# Substitutions in a minibinder against a GntR family regulator

The surface this binder covers is built mainly from helices, with a patch of valine, isoleucine, methionine and tryptophan side chains bordered by polar and charged residues. It belongs to a GntR family transcriptional regulator from Propionibacteriales. The 75-residue minibinder meets it with helices 2 and 3 and the loop leading into helix 2.

Target sequence: MTPRTGREAAYQHLRNALLTDPSMVGTFIDEATLAKRIGVSRTPVREALLLLSAQGLVQLIPNRGAFVPALSAEEVHHIMQARSVIEVWAAREAMRNLAVPLDRMHAILERQRTLPGDCPAADFIAVDREFHTELVAAGRNPVITQMYEAVRVRHVVIGVAALAQDPDDRRQVLAEHEAIVDALASGDEAAVEHALRAHLMRTVTRHARG

Starting binder sequence: DEDDEEEIEEAIDIIEEHLEEAKEESGDDSGSHLSSFELFNVFLKAYEEFSENHYDFDLEEFLELFSSAYKKFIK

Predicted structure:
Amino acid sequence: MTPRTGREAAYQHLRNALLTDPSMVGTFIDEATLAKRIGVSRTPVREALLLLSAQGLVQLIPNRGAFVPALSAEEVHHIMQARSVIEVWAAREAMRNLAVPLDRMHAILERQRTLPGDCPAADFIAVDREFHTELVAAGRNPVITQMYEAVRVRHVVIGVAALAQDPDDRRQVLAEHEAIVDALASGDEAAVEHALRAHLMRTVTRHARG
Amino acid sequence: DEDDEEEIEEAIDIIEEHLEEAKEESGDDSGSHLSSFELFNVFLKAYEEFSENHYDFDLEEFLELFSSAYKKFIK
């Protein structure tokens, strides 16, 4: 995607960095260095930071600058609860409408499984996010999909941080995704709810070890 | 059932109140549309307020009520 303005370029760069680089957590963003790196003035960087602050991804601290906060354990729980509600709802809707995207979810899971074992956590989580987004989209409710975008942003931050703690967690995630697909294929709504909630709770547990 | 209808009407009233509050806070006059983050926060706030007296209300049903209310809100 080609940015149309300096603000768009700064916003996309910062958003991607915040989503993919856990070392930014607990730091202040250096506006001058970022502006030079992107090739823009400092004004569009500040405008992008305002947008990110409105999204809760940075905190603007008077006389200090833009701070990248860590998510609290309570915030992680709330985000994962919201994921659970939305993803279970979408699964049930797709099942009831005979529209579960099994072939596409299988393909996404296979891509995730074949990623190199030493790939960056961000690459693994990008495919992870596709897996869950495909399911949510199958619920075919644009309001819920729009709301889920705010959840998806934090999903990547939580997921990348969680996988930095224990490399073996990737194998567990793949098994959890396989259990979700198997449950969807079975047509058993209770089994699907169980598989989704278990997966999301294990994500909370993996994150809390950090 | 009349108790269920009252509960649903209370949920809708609370949702609409939070949607209006969020619209006023955004300062954006591009109509009733909210950003994804604003919409997510409205959902959480509305549910938190509603659930104070409705602990056993199905959260998925609340999600559907929220979705329907927002669709009407942005028309």

Every structure and every effect on binding here is a computational call, not a measurement. Each step makes substitutions in the current lead, the best binder so far, and is judged against it.

## Step 1: Leu34Lys, Ser35Leu, Glu60Ile

The binder takes lysine in place of Leu34, leucine in place of Ser35 and isoleucine in place of Glu60. In the loop, the Leu34 backbone hydrogen-bonds to target Gln146, which Ser35 grazes. On helix 3, Glu60 lies against target Val88 and Trp89 and forms a salt bridge with Arg92.

The variant shows poorer predicted binding and is dropped. Both loop positions lose steady contact, and binder Ser36 loses its hydrogen bond. Ile60 keeps the packing but cannot pair with a charge, so lost polar interactions are a likely cause.

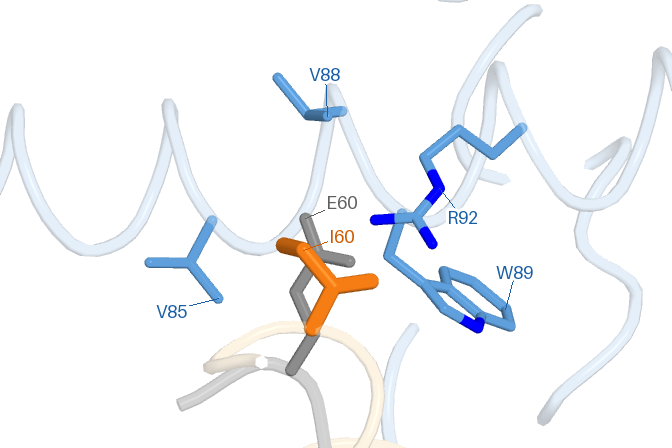
Isoleucine in place of Glu60 near target Val88, Trp89 and Arg92, with the old side chain gray, the new one orange and target residues blue. In every panel, a dashed line is a polar contact in that particular model; the text counts only contacts that most of the models share.

## Step 2: Ser51Lys, Lys71Leu

Lysine goes in place of Ser51, a helix 2 residue without a steady partner, and leucine in place of Lys71, which rests on target Val143 from helix 3.

Predicted affinity goes up, and this becomes the current lead. Lys51 brushes target Gln81, Leu71 stays on Val143, and binder Glu60 gains a salt bridge to target Arg197. Leucine plausibly suits the nonpolar valine better than lysine does, though either substitution could be responsible.

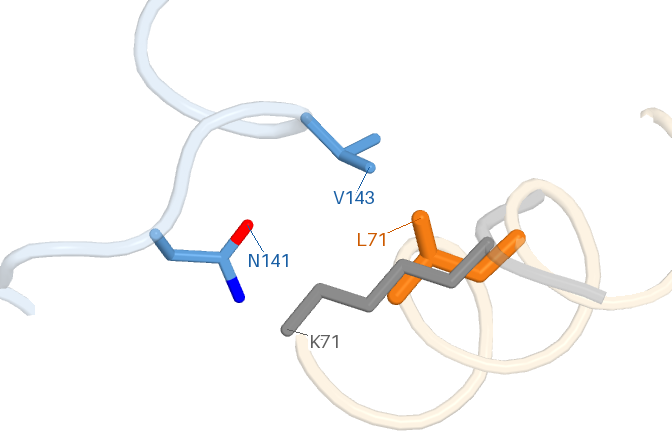
Leucine in place of Lys71, beside target Asn141 and Val143.

## Step 3: Glu60Arg, Leu71Phe

This step puts arginine in place of Glu60, which pairs with target Arg92 and Arg197, and phenylalanine in place of Leu71, which touches target Val143.

With this pair, predicted binding gets far worse, and the lead stands. The binder cannot be placed reliably, so its new contacts are unknown. Repulsion between Arg60 and the target arginines is a reasonable guess.

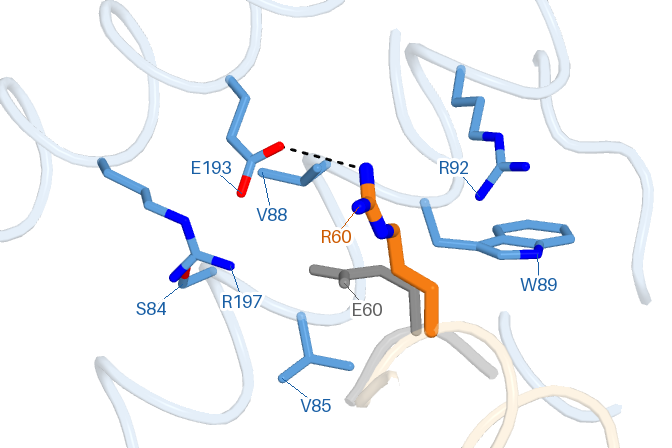
Arginine in place of Glu60, near target Trp89, Arg92 and Arg197.

## Step 4: Phe37Ser, Phe40Leu, Glu60Asp

Helix 2 takes serine in place of Phe37, which contacts target Gly56 and Arg154, and leucine in place of Phe40, which covers target Ile79, Ala82, Met147, Ala150 and Val151. Aspartate in place of Glu60 shortens the acid facing the target arginines.

The variant shows better predicted binding, and all three substitutions carry forward. Ser37 only skims target Gln55 and Ala150, Leu40 holds Met147, Ala150 and Val151, and Asp60 retains Trp89 and the Arg92 salt bridge. Smaller side chains may let the helices settle more easily, but the contacts alone do not explain the gain.

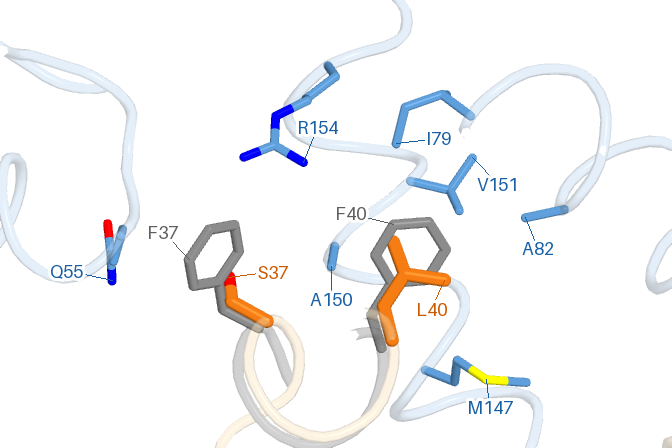
Leucine in place of Phe40 and serine in place of Phe37, near target Gln55, Met147, Ala150 and Val151.

## Step 5: Leu34Val, Leu63Trp

Valine goes in place of Leu34, whose backbone bonds to target Gln146, and tryptophan in place of Leu63, which sits on helix 3 among target Val85, Ile86, Trp89 and Ile144.

Computed affinity is sharply down, and neither change is kept. No dependable bound arrangement emerges. The tryptophan ring is probably too large for the space leucine fills, although valine may also disturb the loop.

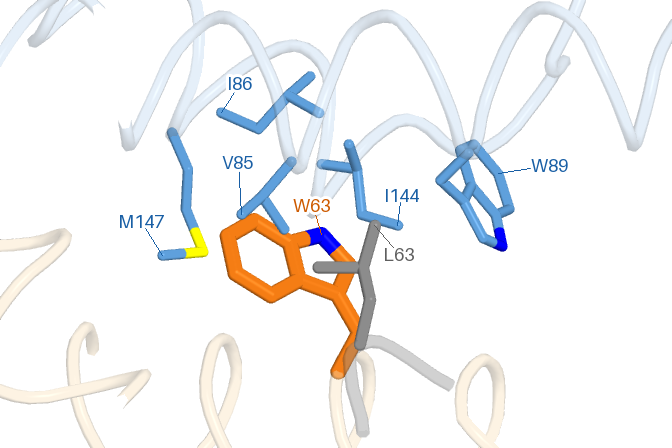
Tryptophan in place of Leu63, among target Val85, Ile86, Trp89 and Ile144.

## Step 6: Leu40His, Phe43Leu, Leu71Phe

The substitutions are histidine in place of Leu40, leucine in place of Phe43 and phenylalanine in place of Leu71. Leu40 and Phe43 press on target Met147 from helix 2, while Leu71 meets target Val143.

When it comes to this trio, modelled binding gets much worse, leaving the lead unchanged. The binder's position is uncertain, but a polar histidine and a smaller residue at 43 may both weaken the packing around Met147.

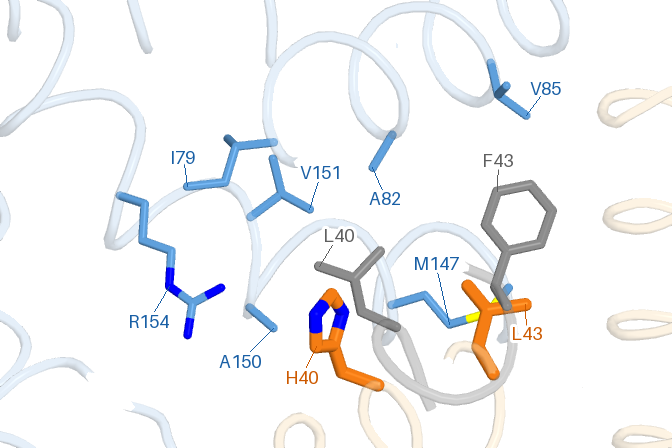
Histidine in place of Leu40 and leucine in place of Phe43, near target Met147, Ala150 and Val151.

## Step 7: Leu40Lys, Phe43Gln, Leu44Lys

Helix 2 receives lysine in place of Leu40, glutamine in place of Phe43 and lysine in place of Leu44. The first two positions share target Met147, and Leu44 leans on target His78.

The variant shows far poorer predicted binding and is set aside. It yields no trustworthy complex. Burying charged and polar groups against a largely nonpolar surface likely strips them of water with little in return.

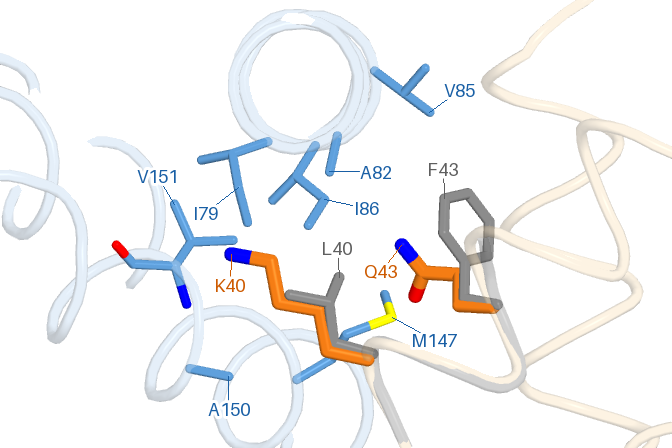
Lysine in place of Leu40 and glutamine in place of Phe43, overlaid on the earlier design's pose near target Ala82, Met147 and Val151.

## Step 8: Leu63Met, Tyr70Met

Helix 3 takes methionine in place of both Leu63, which contacts target Val85, Ile86, Trp89 and Ile144, and Tyr70, which covers target Val143.

Predicted affinity falls steeply, so the lead stays. Met63 misses Val85, Met70 hardly reaches Val143, and binder Glu64 loses its hydrogen bond to Trp89. Methionine is hydrophobic but flexible and unbranched, which suggests that shape matters at one or both sites.

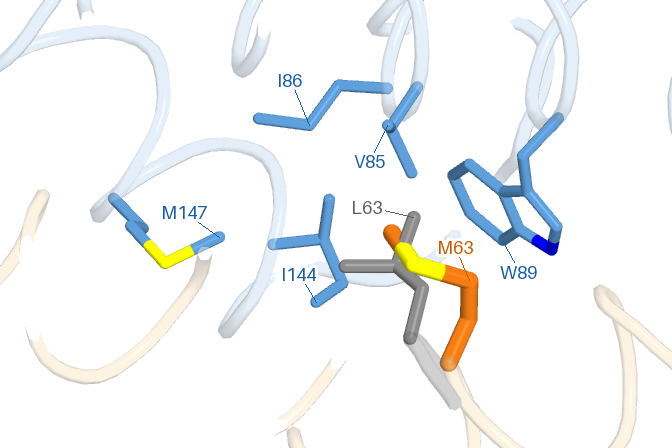
Methionine in place of Leu63, among target Val85, Ile86, Trp89 and Ile144.

## Step 9: Phe43Thr, Asp60Ala, Leu71Val

Three side chains shrink: threonine in place of Phe43, alanine in place of Asp60 and valine in place of Leu71. Their target partners are, respectively, Met147, the Trp89 and Arg92 pair, and Val143.

Here binding is expected to get far worse, and the variant is dropped. Thr43 still meets Met147, but Ala60 and Val71 make only glancing contact. Binder Asp58 takes over the Arg92 salt bridge, apparently without making up for the thinner packing.

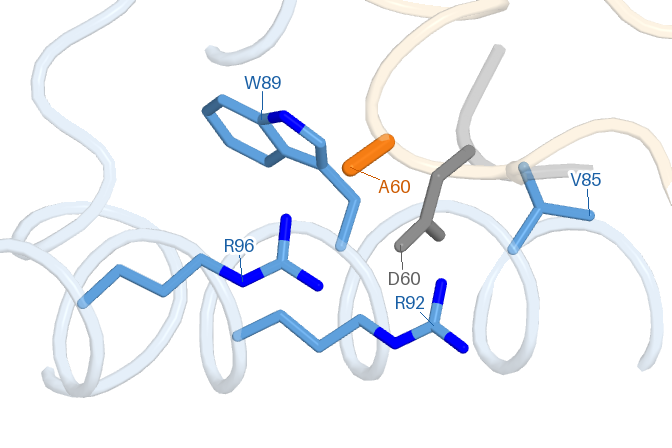
Alanine in place of Asp60, near target Trp89, Arg92 and Arg96.

## Step 10: Ser37Asp, Leu63Phe, Glu64Leu

Aspartate goes in place of Ser37, phenylalanine in place of Leu63 and leucine in place of Glu64. Ser37 grazes target Gln55 and Ala150, Leu63 fills the nonpolar site beside target Trp89, and Glu64 hydrogen-bonds to that tryptophan.

The variant shows much poorer computed binding and is not kept. Its placement is too uncertain to read contacts from. Crowding at 63 and the missing hydrogen-bond acceptor at 64 are both possible causes.

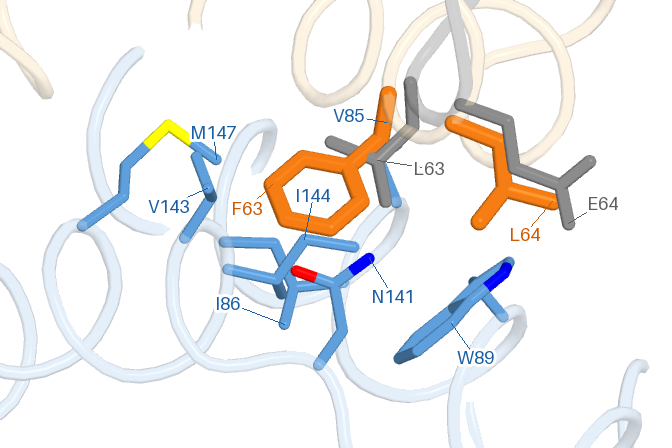
Phenylalanine in place of Leu63 and leucine in place of Glu64, overlaid on the earlier design's pose near target Ile86, Trp89 and Ile144.

## Step 11: Ser35Gln, Leu44Phe

The binder takes glutamine in place of Ser35, which brushes target Gln146, and phenylalanine in place of Leu44, which rests on target His78.

Predicted affinity is about flat, and the current lead remains. Gln35 still only brushes Gln146, while Phe44 lies against target Gln81 and Ala82. Binder Leu40 and Leu63 also trade partners, so gains and losses may cancel.

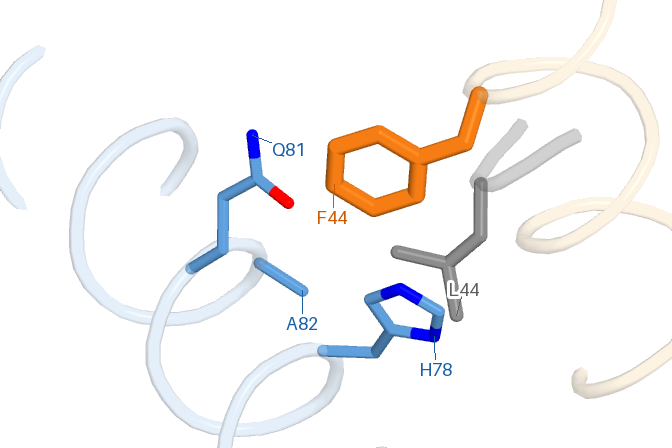
Phenylalanine in place of Leu44, beside target His78, Gln81 and Ala82.

## Step 12: Leu34Ala, Leu39Met

This step puts alanine in place of Leu34, the loop's backbone link to target Gln146, and methionine in place of Leu39, which touches target Gln146 and Met147 from helix 2.

For this pair, predicted binding gets far worse, and both are discarded. Met39 adds target Val143, but Ala34 lacks the hydrogen bond, and binder Ser36, Leu40 and Leu44 each lose some packing. The loop and helix may have shifted together.

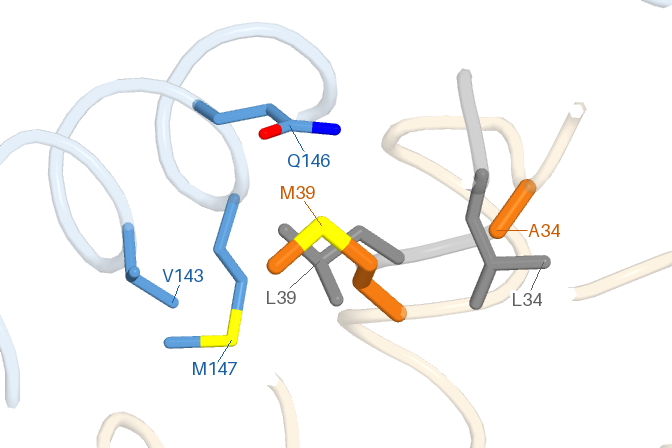
Methionine in place of Leu39 and alanine in place of Leu34, near target Val143, Gln146 and Met147.

## Step 13: Ser36Gln, Glu48His, Leu59Val

Glutamine goes in place of Ser36, histidine in place of Glu48 and valine in place of Leu59. On helix 2, Ser36 hydrogen-bonds to the backbone of target Gln146, and Glu48 skims target His78 and Gln81. On helix 3, Leu59 contacts target Val85.

The variant shows essentially unchanged predicted binding and is not adopted. Gln36 gives up the hydrogen bond but lies against target Gln146, Glu149 and Ala150, and Val59 keeps Val85. A new hydrogen bond from His48 to Gln81 may offset the loss.

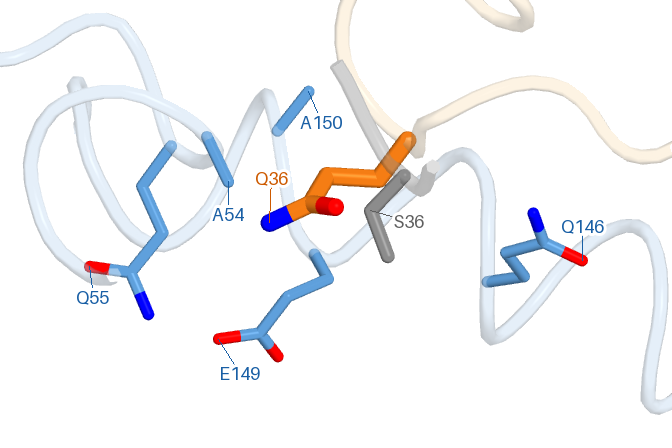
Glutamine in place of Ser36, beside target Gln146, Glu149 and Ala150.

## Step 14: Phe43Tyr, Lys51Ser, Leu63Asp

The substitutions are tyrosine in place of Phe43, serine in place of Lys51 and aspartate in place of Leu63. Phe43 rests on target Met147, Lys51 grazes target Gln81, and Leu63 nestles by target Ile86 and Ile144.

Modelled affinity is far down, and the lead holds. No reliable bound structure results. A charge in the hydrophobic site at 63 seems the likeliest cause.

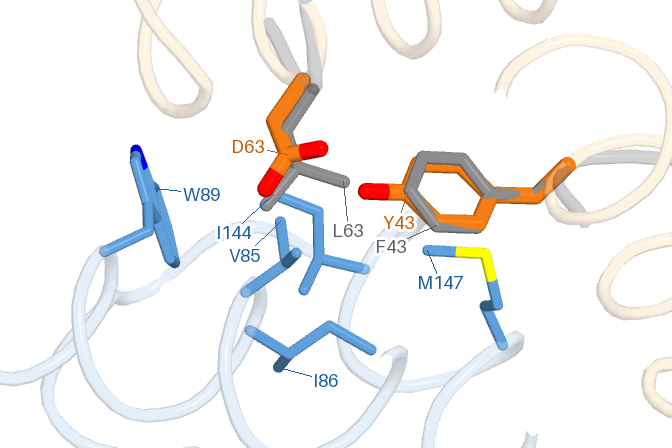
Aspartate in place of Leu63 and tyrosine in place of Phe43, overlaid on the earlier design's pose near target Ile86, Ile144 and Met147.

## Step 15: Leu59Pro, Ser67Ala

Helix 3 takes proline in place of Leu59, which contacts target Val85, and alanine in place of Ser67, which hydrogen-bonds to target Asn141 and touches Val143.

With these two, binding is predicted to get better, and the variant becomes the current lead. Ala67 keeps Val143 without the hydrogen bond. Pro59 only grazes Val85, which binder Tyr47 now covers. Alanine favors helices and proline is often tolerated near a helix's start, so a steadier helix 3 may contribute.

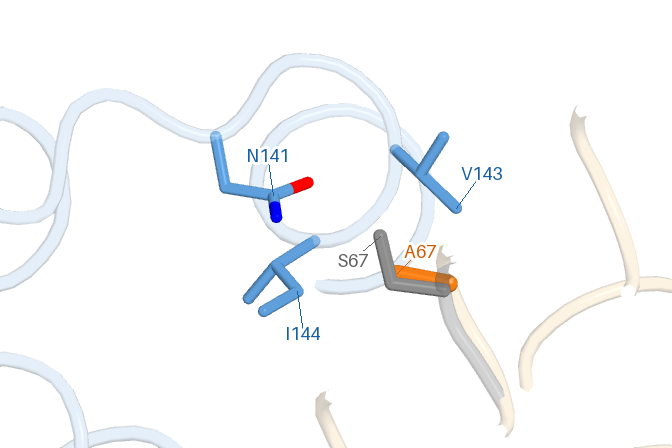
Alanine in place of Ser67, near target Asn141, Val143 and Ile144.

## Step 16: Phe43His, Glu64Leu

Histidine goes in place of Phe43, which lies on target Met147, and leucine in place of Glu64, which hydrogen-bonds to target Trp89 but sits near the like charge of target Glu93.

The variant shows far poorer predicted binding and is dropped. His43 still meets Met147 and Leu64 still meets Trp89, but the hydrogen bond disappears and binder Tyr47 leaves target Val85. These losses, or the more polar ring at 43, seem to outweigh any relief of repulsion.

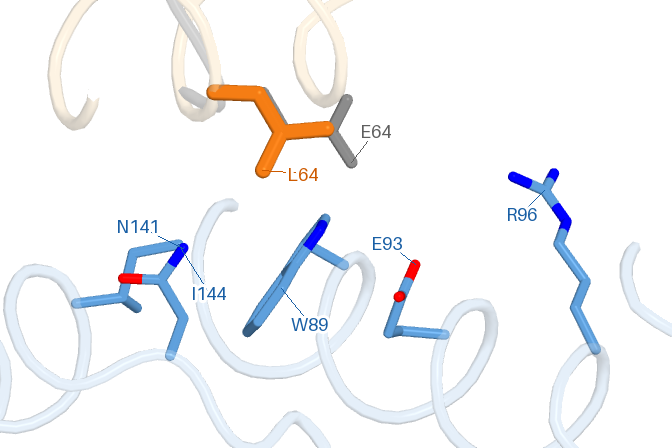
Leucine in place of Glu64, near target Trp89 and Glu93.

## What this target wants from a binder

The best design comes from step 15 and is predicted to bind far better than the start, with a confidently modelled interface. It carries Ser37, Leu40, Lys51, Pro59, Asp60, Ala67 and Leu71.

Final binder sequence: DEDDEEEIEEAIDIIEEHLEEAKEESGDDSGSHLSSSELLNVFLKAYEEFKENHYDFDPDEFLELFASAYLKFIK

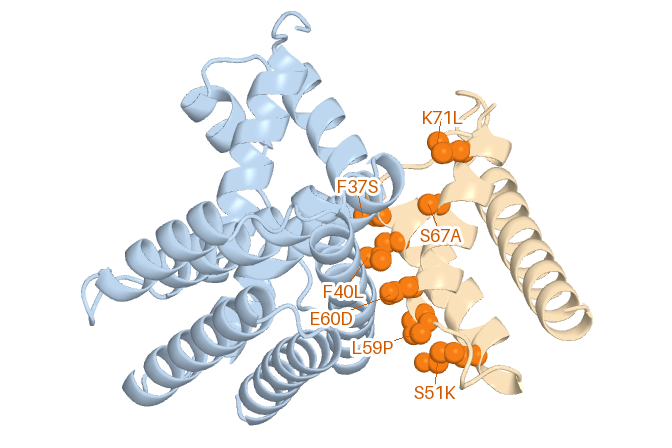
The final complex, with the target pale blue, the binder pale orange and side chains that differ from the start as orange spheres.

No substitution is tested alone, so preferences at single positions are inferences. The predictions favor a closely fitted nonpolar center: binder Leu39, Leu40, Phe43 and Phe66 around target Met147, and binder Leu63 among target Val85, Ile86, Trp89 and Ile144. Over target Val143, they favor alanine at 67, tyrosine at 70 and leucine at 71.

At the rim, they favor an acid at binder position 60 for target Arg92, a hydrogen-bond acceptor at 64 for target Trp89, and leucine at 34, its backbone bonded to target Gln146. Binder positions 35, 36, 48 and 59 appear more tolerant, and 44 accepts phenylalanine.

The predictions argue against polar or charged groups in the center, removing or reversing the charge at 60, and replacing Phe43 or Leu63. Every variant that alters either of those two, even to a similar side chain, is predicted to bind far worse.